Engineer: The target is a B12-binding domain-containing protein from unclassified Candidatus Bathyarchaeota: MRKKNKKTRILLSKVGVDVHDRGLKVIAAALRDAGMEVIYLGASRFQDEIVKSAEEEDVDAIGISSMEGMHHVKIPELMKELREKKIEVPVVCGGIIPMNEANDLKERHGVYEVFSPGSTLKEIVECFRKCTS

The starting nanobody, numbered sequentially along its chain, is: EVKLVESGGGLVQPGGSLRLSCAASGFTSGIISMAWYRQTPGKQRDLVADIFIDGITDYGDSVKGRFTISRDNTKNTVYLQMNSLKPEDTAVYYCTAIDENTYDLDEEARSWGQGTQVTVSS

In silico complex, binder last:
Amino acid sequence: MRKKNKKTRILLSKVGVDVHDRGLKVIAAALRDAGMEVIYLGASRFQDEIVKSAEEEDVDAIGISSMEGMHHVKIPELMKELREKKIEVPVVCGGIIPMNEANDLKERHGVYEVFSPGSTLKEIVECFRKCTS
Amino acid sequence: EVKLVESGGGLVQPGGSLRLSCAASGFTSGIISMAWYRQTPGKQRDLVADIFIDGITDYGDSVKGRFTISRDNTKNTVYLQMNSLKPEDTAVYYCTAIDENTYDLDEEARSWGQGTQVTVSS
Repeated sequence: MRKKNKKTRILLSKVGVDVHDRGLKVIAAALRDAGMEVIYLGASRFQDEIVKSAEEEDVDAIGISSMEGMHHVKIPELMKELREKKIEVPVVCGGIIPMNEANDLKERHGVYEVFSPGSTLKEIVECFRKCTS
Repeated sequence: EVKLVESGGGLVQPGGSLRLSCAASGFTSGIISMAWYRQTPGKQRDLVADIFIDGITDYGDSVKGRFTISRDNTKNTVYLQMNSLKPEDTAVYYCTAIDENTYDLDEEARSWGQGTQVTVSS
């Protein structure tokens, strides 16, 4: 049980080669405004870098953005490595992800939630609050 | 209705200064980010400066150290102080804002003002 006065700590990163990260900076600002601590890795990260940072920073949840269509490979690889390291935190994903692939990520790979383009910041913030409470 | 109104543009000599203002209205929730972009004819809009509700700022490389973005959260107004202006800064400057009810991981769905012209010429 986490202490009530400790800030929830969220790791935010993109996976793959997409270097455009302004949307993720907006999400980071919204999470911080909601009282959470954000470890921001930025763009162009590989799954091993994300896993290492999640372990070193003792994060409460991970937010991943994938806008390049690599989600069906990169996110399952990330989830596998997290399981191998016994890092059991919720993983929330966002990006251009068709509904059937979003369902697969949640049902077969253990992703907590998947957001499509056009989702509101309010929905995303509430998701992180819920999955870390 | 969301509205963004830019002001403060004009003609200035190289080395001069201008201060741009952008007033935002019609937002039903807190504004998470306000930003300035600029565009020259035939080119894409470039980020000039961004300020987030948590106070973090970001700048385009060509303006770092010369431009300062600031925000009055109580008035939903953002300012851009532009010092040491160069002919290369000549552009239409646009203001934009994002609130809790708008979101795009790559910023493609933003409200924009009509812009204000800045011309730096001898």

Analyst: All structures and binding effects here are computed, and only experiments could confirm them.

Engineer: Would proline in place of the binder's Asn101, with glutamine in place of Tyr103, tighten or loosen the grip on the target?

Analyst: Loosen it greatly, by prediction. In CDR3, Tyr103 rests against the target's Ser119 and Leu121, while Asn101 only grazes its Thr120. The new design has no reliable pose. Losing the ring or constraining the loop could be responsible, but the two can't be separated.

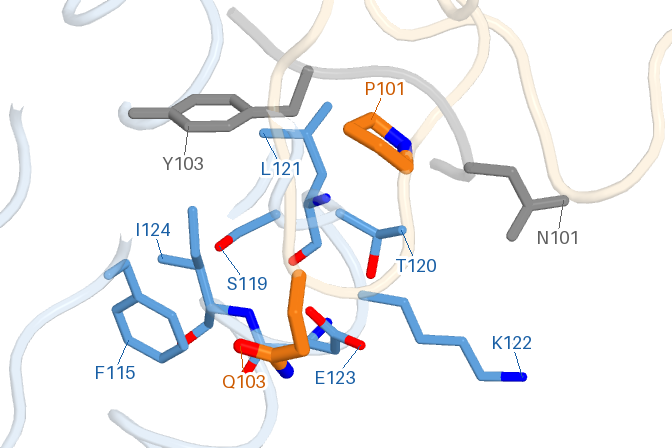
Glutamine in place of Tyr103 and proline in place of Asn101, laid onto the parent's pose, with old side chains gray, new ones orange and target residues, including Ser119, Thr120 and Leu121, blue. The close-ups each come from a single predicted structure, whose polar contacts are dashed; the text goes by what most predictions agree on, which may be fewer bonds.

Engineer: Would valine in place of Ile98, with tyrosine in place of Ala109, be a gain or a loss for binding?

Analyst: A predicted gain, and this becomes the parent sequence. Both sit in CDR3. Ile98 lies against the target's Val26, which the smaller valine hardly reaches, and position 109 has no lasting contact before or after. The contacts don't explain the gain.

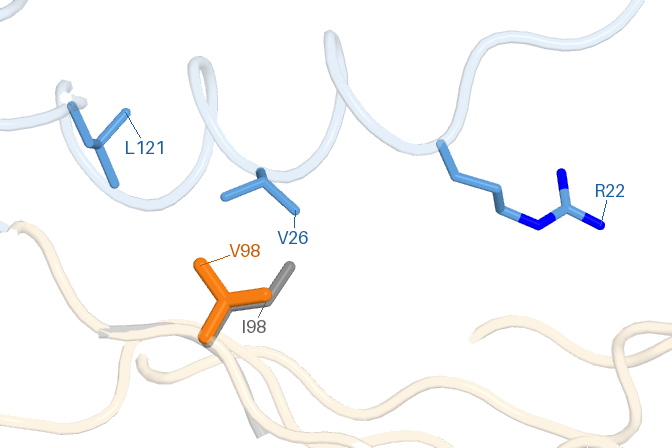
Valine in place of Ile98, with the target's Arg22, Val26 and Leu121.

Engineer: Does tryptophan in place of Phe52, with methionine in place of Asp106, weaken or strengthen binding?

Analyst: It weakens predicted binding sharply. Phe52 in CDR2 covers the target's helical Lys25, Val26 and Ala29, and Asp106 in CDR3 meets its Pro117. No dependable pose emerges afterward. Tryptophan may be too bulky for that surface, though methionine could also contribute.

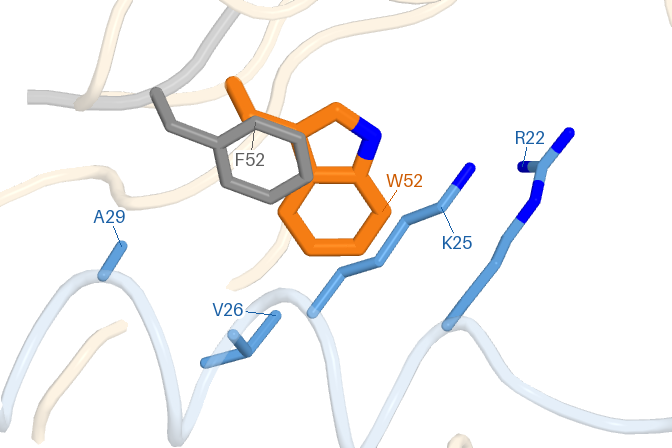
Tryptophan in place of Phe52, with the target's Lys25, Val26 and Ala29.

Engineer: What happens to binding if we go with phenylalanine in place of Ile32 and aspartate in place of Glu107?

Analyst: Predicted binding gets weaker. Either residue at position 32, in CDR1, contacts the target's Ala30 and Leu121, and neither acid at 107, in CDR3, holds a contact. The cause isn't evident.

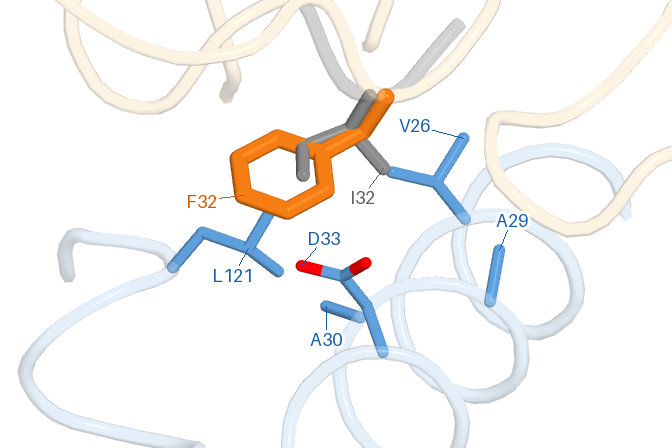
Phenylalanine in place of Ile32, with the target's Ala30 and Leu121.

Engineer: Would glutamine in place of Ile56 and aspartate in place of Glu100 tighten or loosen the grip?

Analyst: Loosen it, as modelled. Position 56 in CDR2 skims the target's Arg32 either way. Glu100 in CDR3 forms backbone hydrogen bonds with the target's Leu121 and Lys122, whereas aspartate merely leans on them. Losing that backbone pairing is a plausible cause.

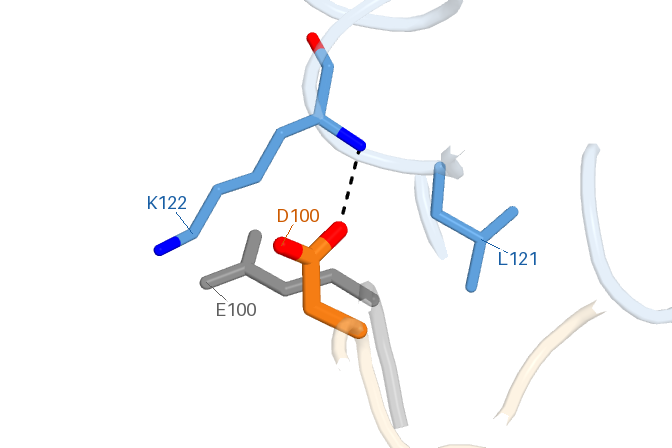
Aspartate in place of Glu100, with the target's Leu121 and Lys122.

Engineer: Would tyrosine in place of Ile56 and serine in place of Asp58 be a gain or a loss?

Analyst: A large predicted loss. In CDR2, Asp58 forms salt bridges with the target's Arg22 and Lys25, while Ile56 is marginal. The design has no trustworthy pose. Serine can't supply the negative charge, which may matter more than the added ring.

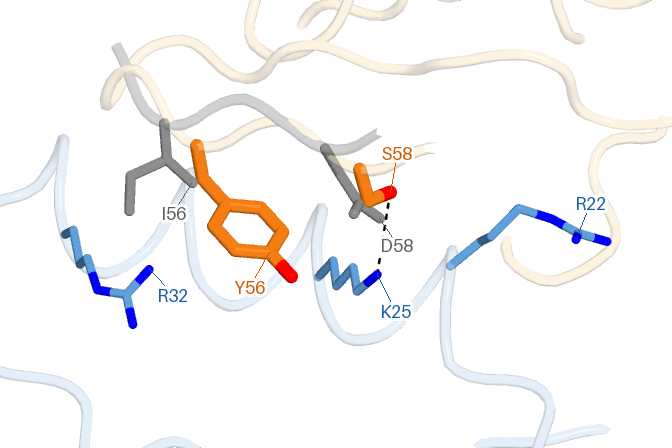
Serine in place of Asp58 and tyrosine in place of Ile56, with the target's Arg22, Lys25 and Arg32.

Engineer: Does tyrosine in place of Asp58, with alanine in place of Asp104, weaken or strengthen binding?

Analyst: It's expected to weaken it severely. Asp104 in CDR3 only brushes the target's Gly118 and Ser119, while Asp58 again gives up its charge, and again no clear pose results. That points toward needing the acid at 58, although neither design changes it alone.

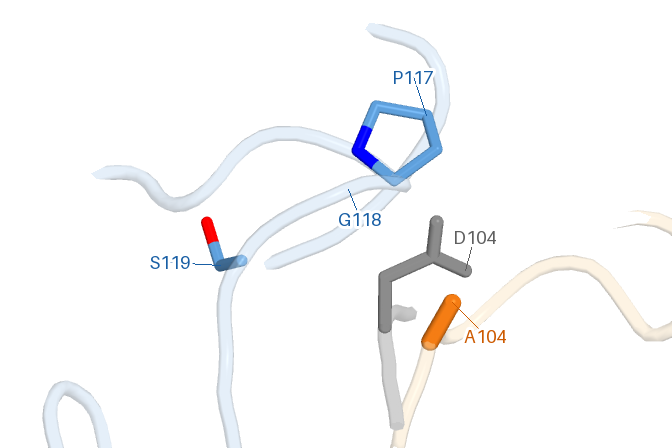
Alanine in place of Asp104, with the target's Pro117, Gly118 and Ser119.

Engineer: What happens with proline in place of Asp104 and phenylalanine in place of Leu105?

Analyst: Predicted binding improves, and both join the parent sequence. The pose shifts, and Pro104 settles against the target's Val26, Ile27, Leu121 and Ile124. Where Leu105 meets the target's Phe115, Phe105 reaches its Ile27, Ser65, Gly94, Gly95 and Ile124. This largely nonpolar patch probably suits proline better than an acid. The binder's Thr102 and Tyr103 also gain hydrogen bonds to the target backbone, though Asp50 loses its salt bridge to the target's Arg22.

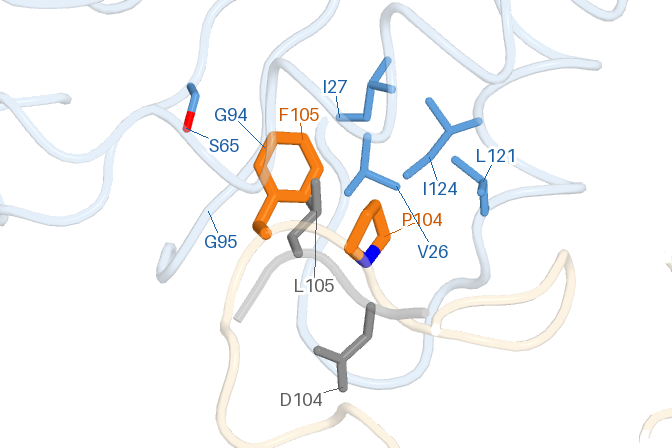
Phenylalanine in place of Leu105 and proline in place of Asp104, with the target's Val26, Ile27, Gly95 and Ile124.

Engineer: Would lysine in place of Gly30 and threonine in place of Asp106 tighten or loosen the grip?

Analyst: Tighten it, by prediction, so both carry forward. Gly30 in CDR1 has no stable contact, but lysine forms a salt bridge with the target's Asp33. Position 106 moves from the target's Met67 to its Pro117. Either the new charge pair or removing an acid from nonpolar surroundings could help.

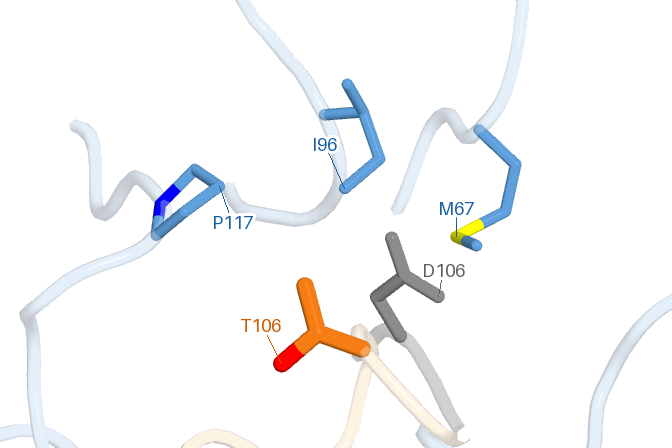
Threonine in place of Asp106, with the target's Met67, Ile96 and Pro117.

Engineer: Would tyrosine in place of Phe52 and proline in place of Val98 be a gain or a loss?

Analyst: A heavy loss, as computed. Tyrosine keeps phenylalanine's partners, but proline gives up valine's contact with the target's Val26. The pose shifts, separating framework Tyr37 from the target's Arg22 and breaking Glu100's backbone pairing. Proline may distort the base of CDR3, though the added hydroxyl can't be ruled out.

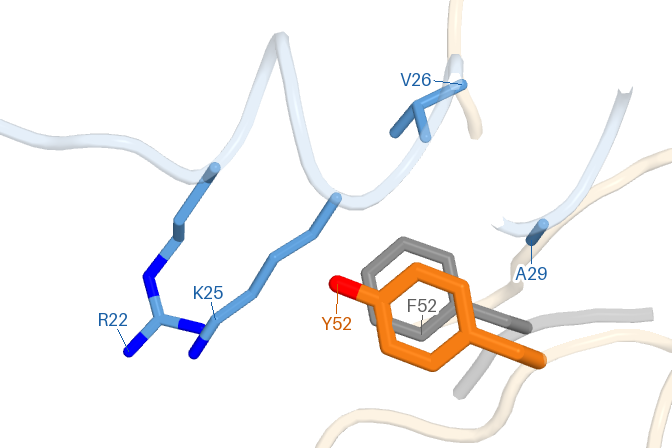
Tyrosine in place of Phe52, with the target's Lys25, Val26 and Ala29.

Engineer: Does leucine in place of Thr106, with tyrosine in place of Arg110, weaken or strengthen binding?

Analyst: It strengthens modelled binding, giving a new parent sequence. Leucine trades the target's Pro117 for its hydrophobic Met67 and Ile96. Arg110 in CDR3 puts a positive charge near the target's Arg22, whereas neutral tyrosine lightly touches that area. Less repulsion and better nonpolar contact may both contribute, despite Tyr37 losing its hydrogen bond to that arginine.

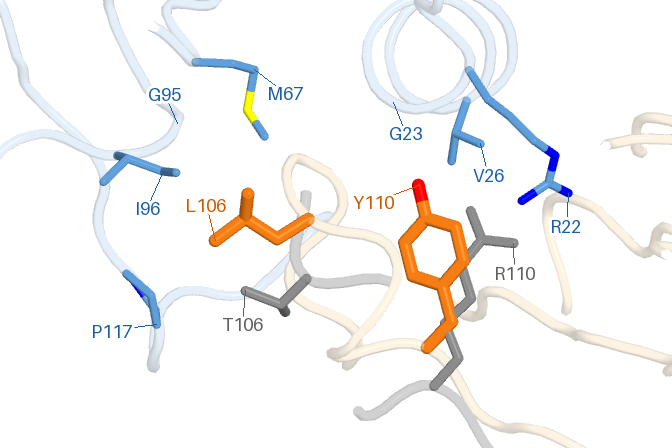
Leucine in place of Thr106 and tyrosine in place of Arg110, with the target's Arg22, Met67 and Ile96.

Engineer: What happens if we go with tryptophan in place of Met34 and tyrosine in place of Asp50?

Analyst: Predicted binding gets far weaker. In this parent, Asp50 in CDR2 again has its salt bridge to the target's Arg22, which Met34 in CDR1 scarcely reaches. With both large rings there is no credible pose, perhaps through lost charge, crowding or both.

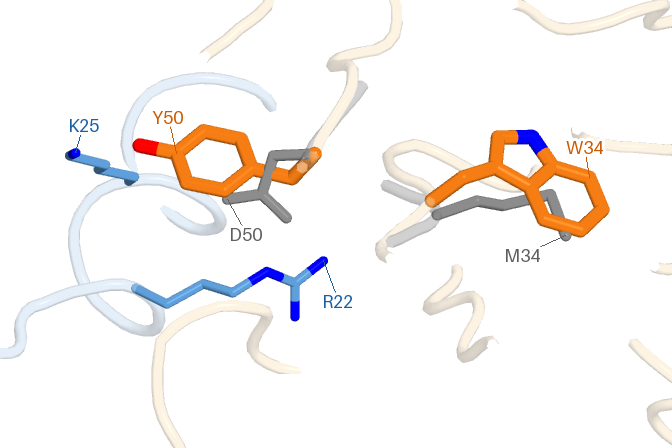
Tyrosine in place of Asp50 and tryptophan in place of Met34, laid onto the parent's pose, with the target's Arg22 and Lys25.

Engineer: Would valine in place of Ile53 and leucine in place of Phe105 tighten or loosen the grip?

Analyst: Neither, the predictions suggest, so the parent sequence stays. Valine preserves CDR2's contact with the target's Asp33. Leucine still meets the target's Ile27 and Gly94, adding Gly23 but leaving Ser65, Gly95 and Ile124. The ring seems dispensable, hinting that Pro104 matters more in their shared gain.

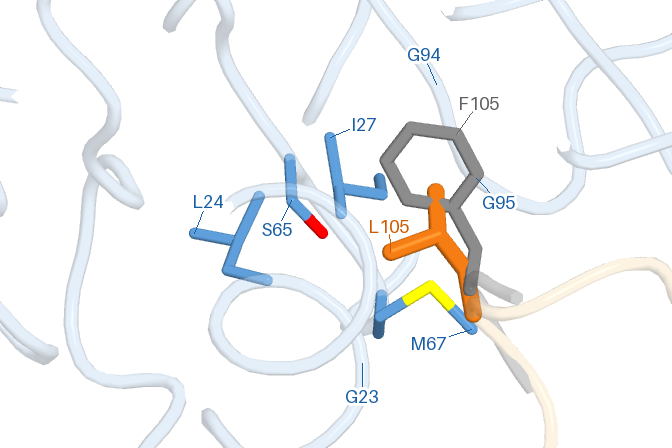
Leucine in place of Phe105, with the target's Gly23, Ile27 and Gly94.

Engineer: Would phenylalanine in place of Ile32, now with glutamate in place of Asn101, be a gain or a loss?

Analyst: Neither one, as modelled. Phenylalanine keeps the target's Ala30 and Leu121 and exchanges Ala29 for Asp33, while position 101 stays peripheral. The earlier loss with this ring may therefore reflect the accompanying Asp107 or the different parent.

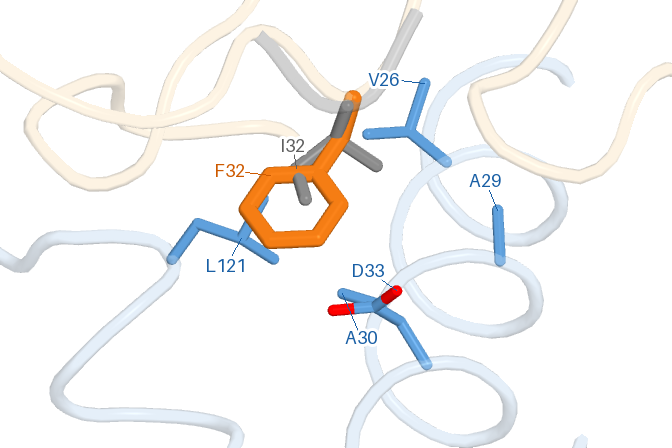
Phenylalanine in place of Ile32, with the target's Ala29, Ala30, Asp33 and Leu121.

Engineer: Does aspartate in place of Ser33, again with glutamate in place of Asn101, weaken or strengthen binding?

Analyst: Neither; predicted binding is steady. Ser33 in CDR1 hydrogen-bonds to the target's Arg22. Aspartate makes that a salt bridge and also meets the target's Val26, while Glu101 remains at the edge. Since Asp50 already pairs with that arginine, another acid may add little.

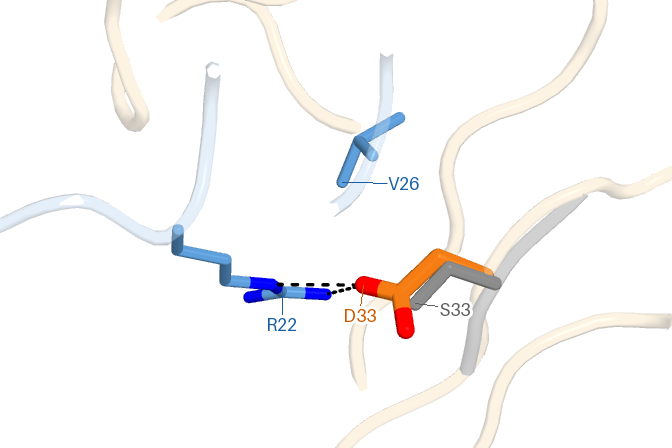
Aspartate in place of Ser33, with the target's Arg22 and Val26.

Engineer: What happens with aspartate in place of Ile56 and glutamate in place of Tyr110?

Analyst: Nothing really; computed binding is roughly unchanged. Position 56 still just grazes the target's Arg32. Glu110 replaces a light touch with a salt bridge to the target's Arg22, but the cost of stripping water from the charges may offset it.

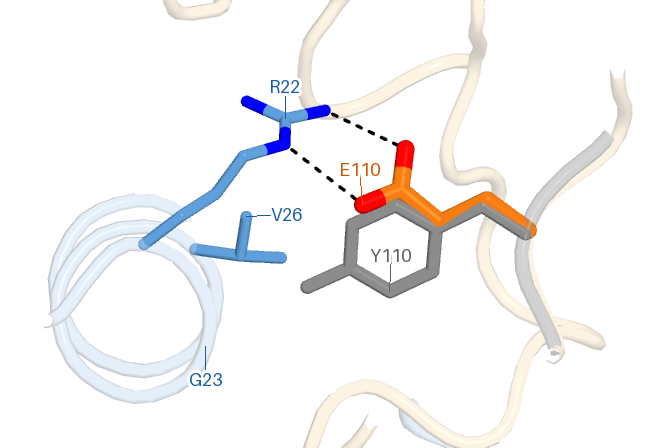
Glutamate in place of Tyr110, with the target's Arg22, Gly23 and Val26.

Engineer: Would arginine in place of Lys30 and aspartate in place of Leu106 tighten or loosen the grip?

Analyst: Likely neither, by prediction. Arginine preserves the salt bridge to the target's Asp33. Aspartate loses the target's Met67 and hardly reaches its Ile96, so nonpolar contact at 106 seems optional. The earlier gains may owe more to positions 30 and 110.

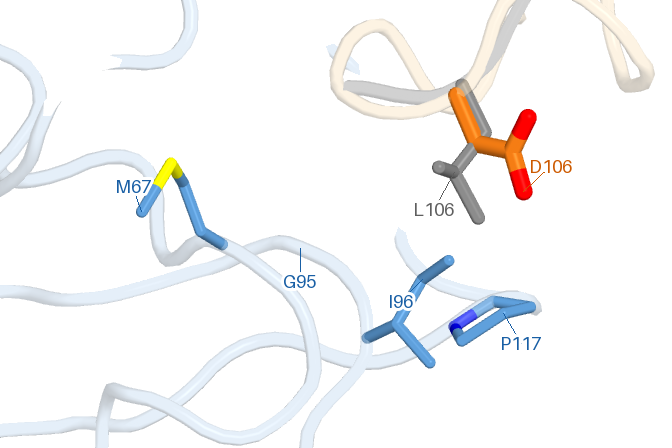
Aspartate in place of Leu106, with the target's Met67, Ile96 and Pro117.

Engineer: Which design comes out best overall?

Analyst: The one carrying Lys30, Val98, Pro104, Phe105, Leu106, Tyr109 and Tyr110. It has a confidently modelled interface and is predicted to bind far better than the start: EVKLVESGGGLVQPGGSLRLSCAASGFTSKIISMAWYRQTPGKQRDLVADIFIDGITDYGDSVKGRFTISRDNTKNTVYLQMNSLKPEDTAVYYCTAVDENTYPFLEEYYSWGQGTQVTVSS

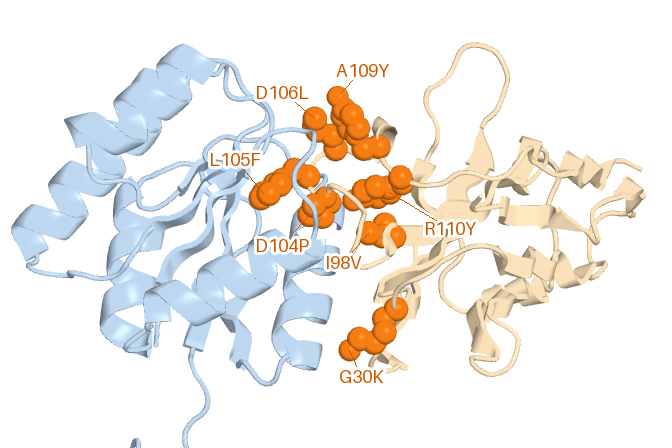
The whole final complex, with the target pale blue, the binder pale orange and side chains that differ from the start as orange spheres.

Engineer: What does this target want from a binder?

Analyst: The predictions favor complementary charges along the target's helix: binder acids at 50, 58 and 54 facing its Arg22, Lys25 and Arg32, respectively, and lysine or arginine at 30 facing its Asp33. Between them, the binder's hydrophobic Ile32, Phe52 and Val98 cover the target's Val26, Ala29 and Ala30.

In CDR3, they favor proline at 104 and phenylalanine or leucine at 105, against the patch around the target's Ile27. The binder's Glu100 and Thr102 pair with the target backbone around Leu121, while Tyr103 lies along the target's Phe115 to Ser119 and hydrogen-bonds to its backbone. Binder position 106 looks tolerant, and 110 accepts tyrosine or glutamate.

They argue against removing the acids at 50 or 58, enlarging Phe52, shortening Glu100, replacing Tyr103, putting proline at 98 or 101, or leaving a positive charge at 110. Each of those warnings is inferred from paired replacements. Extra acids around the target's Arg22 bring no clear predicted benefit.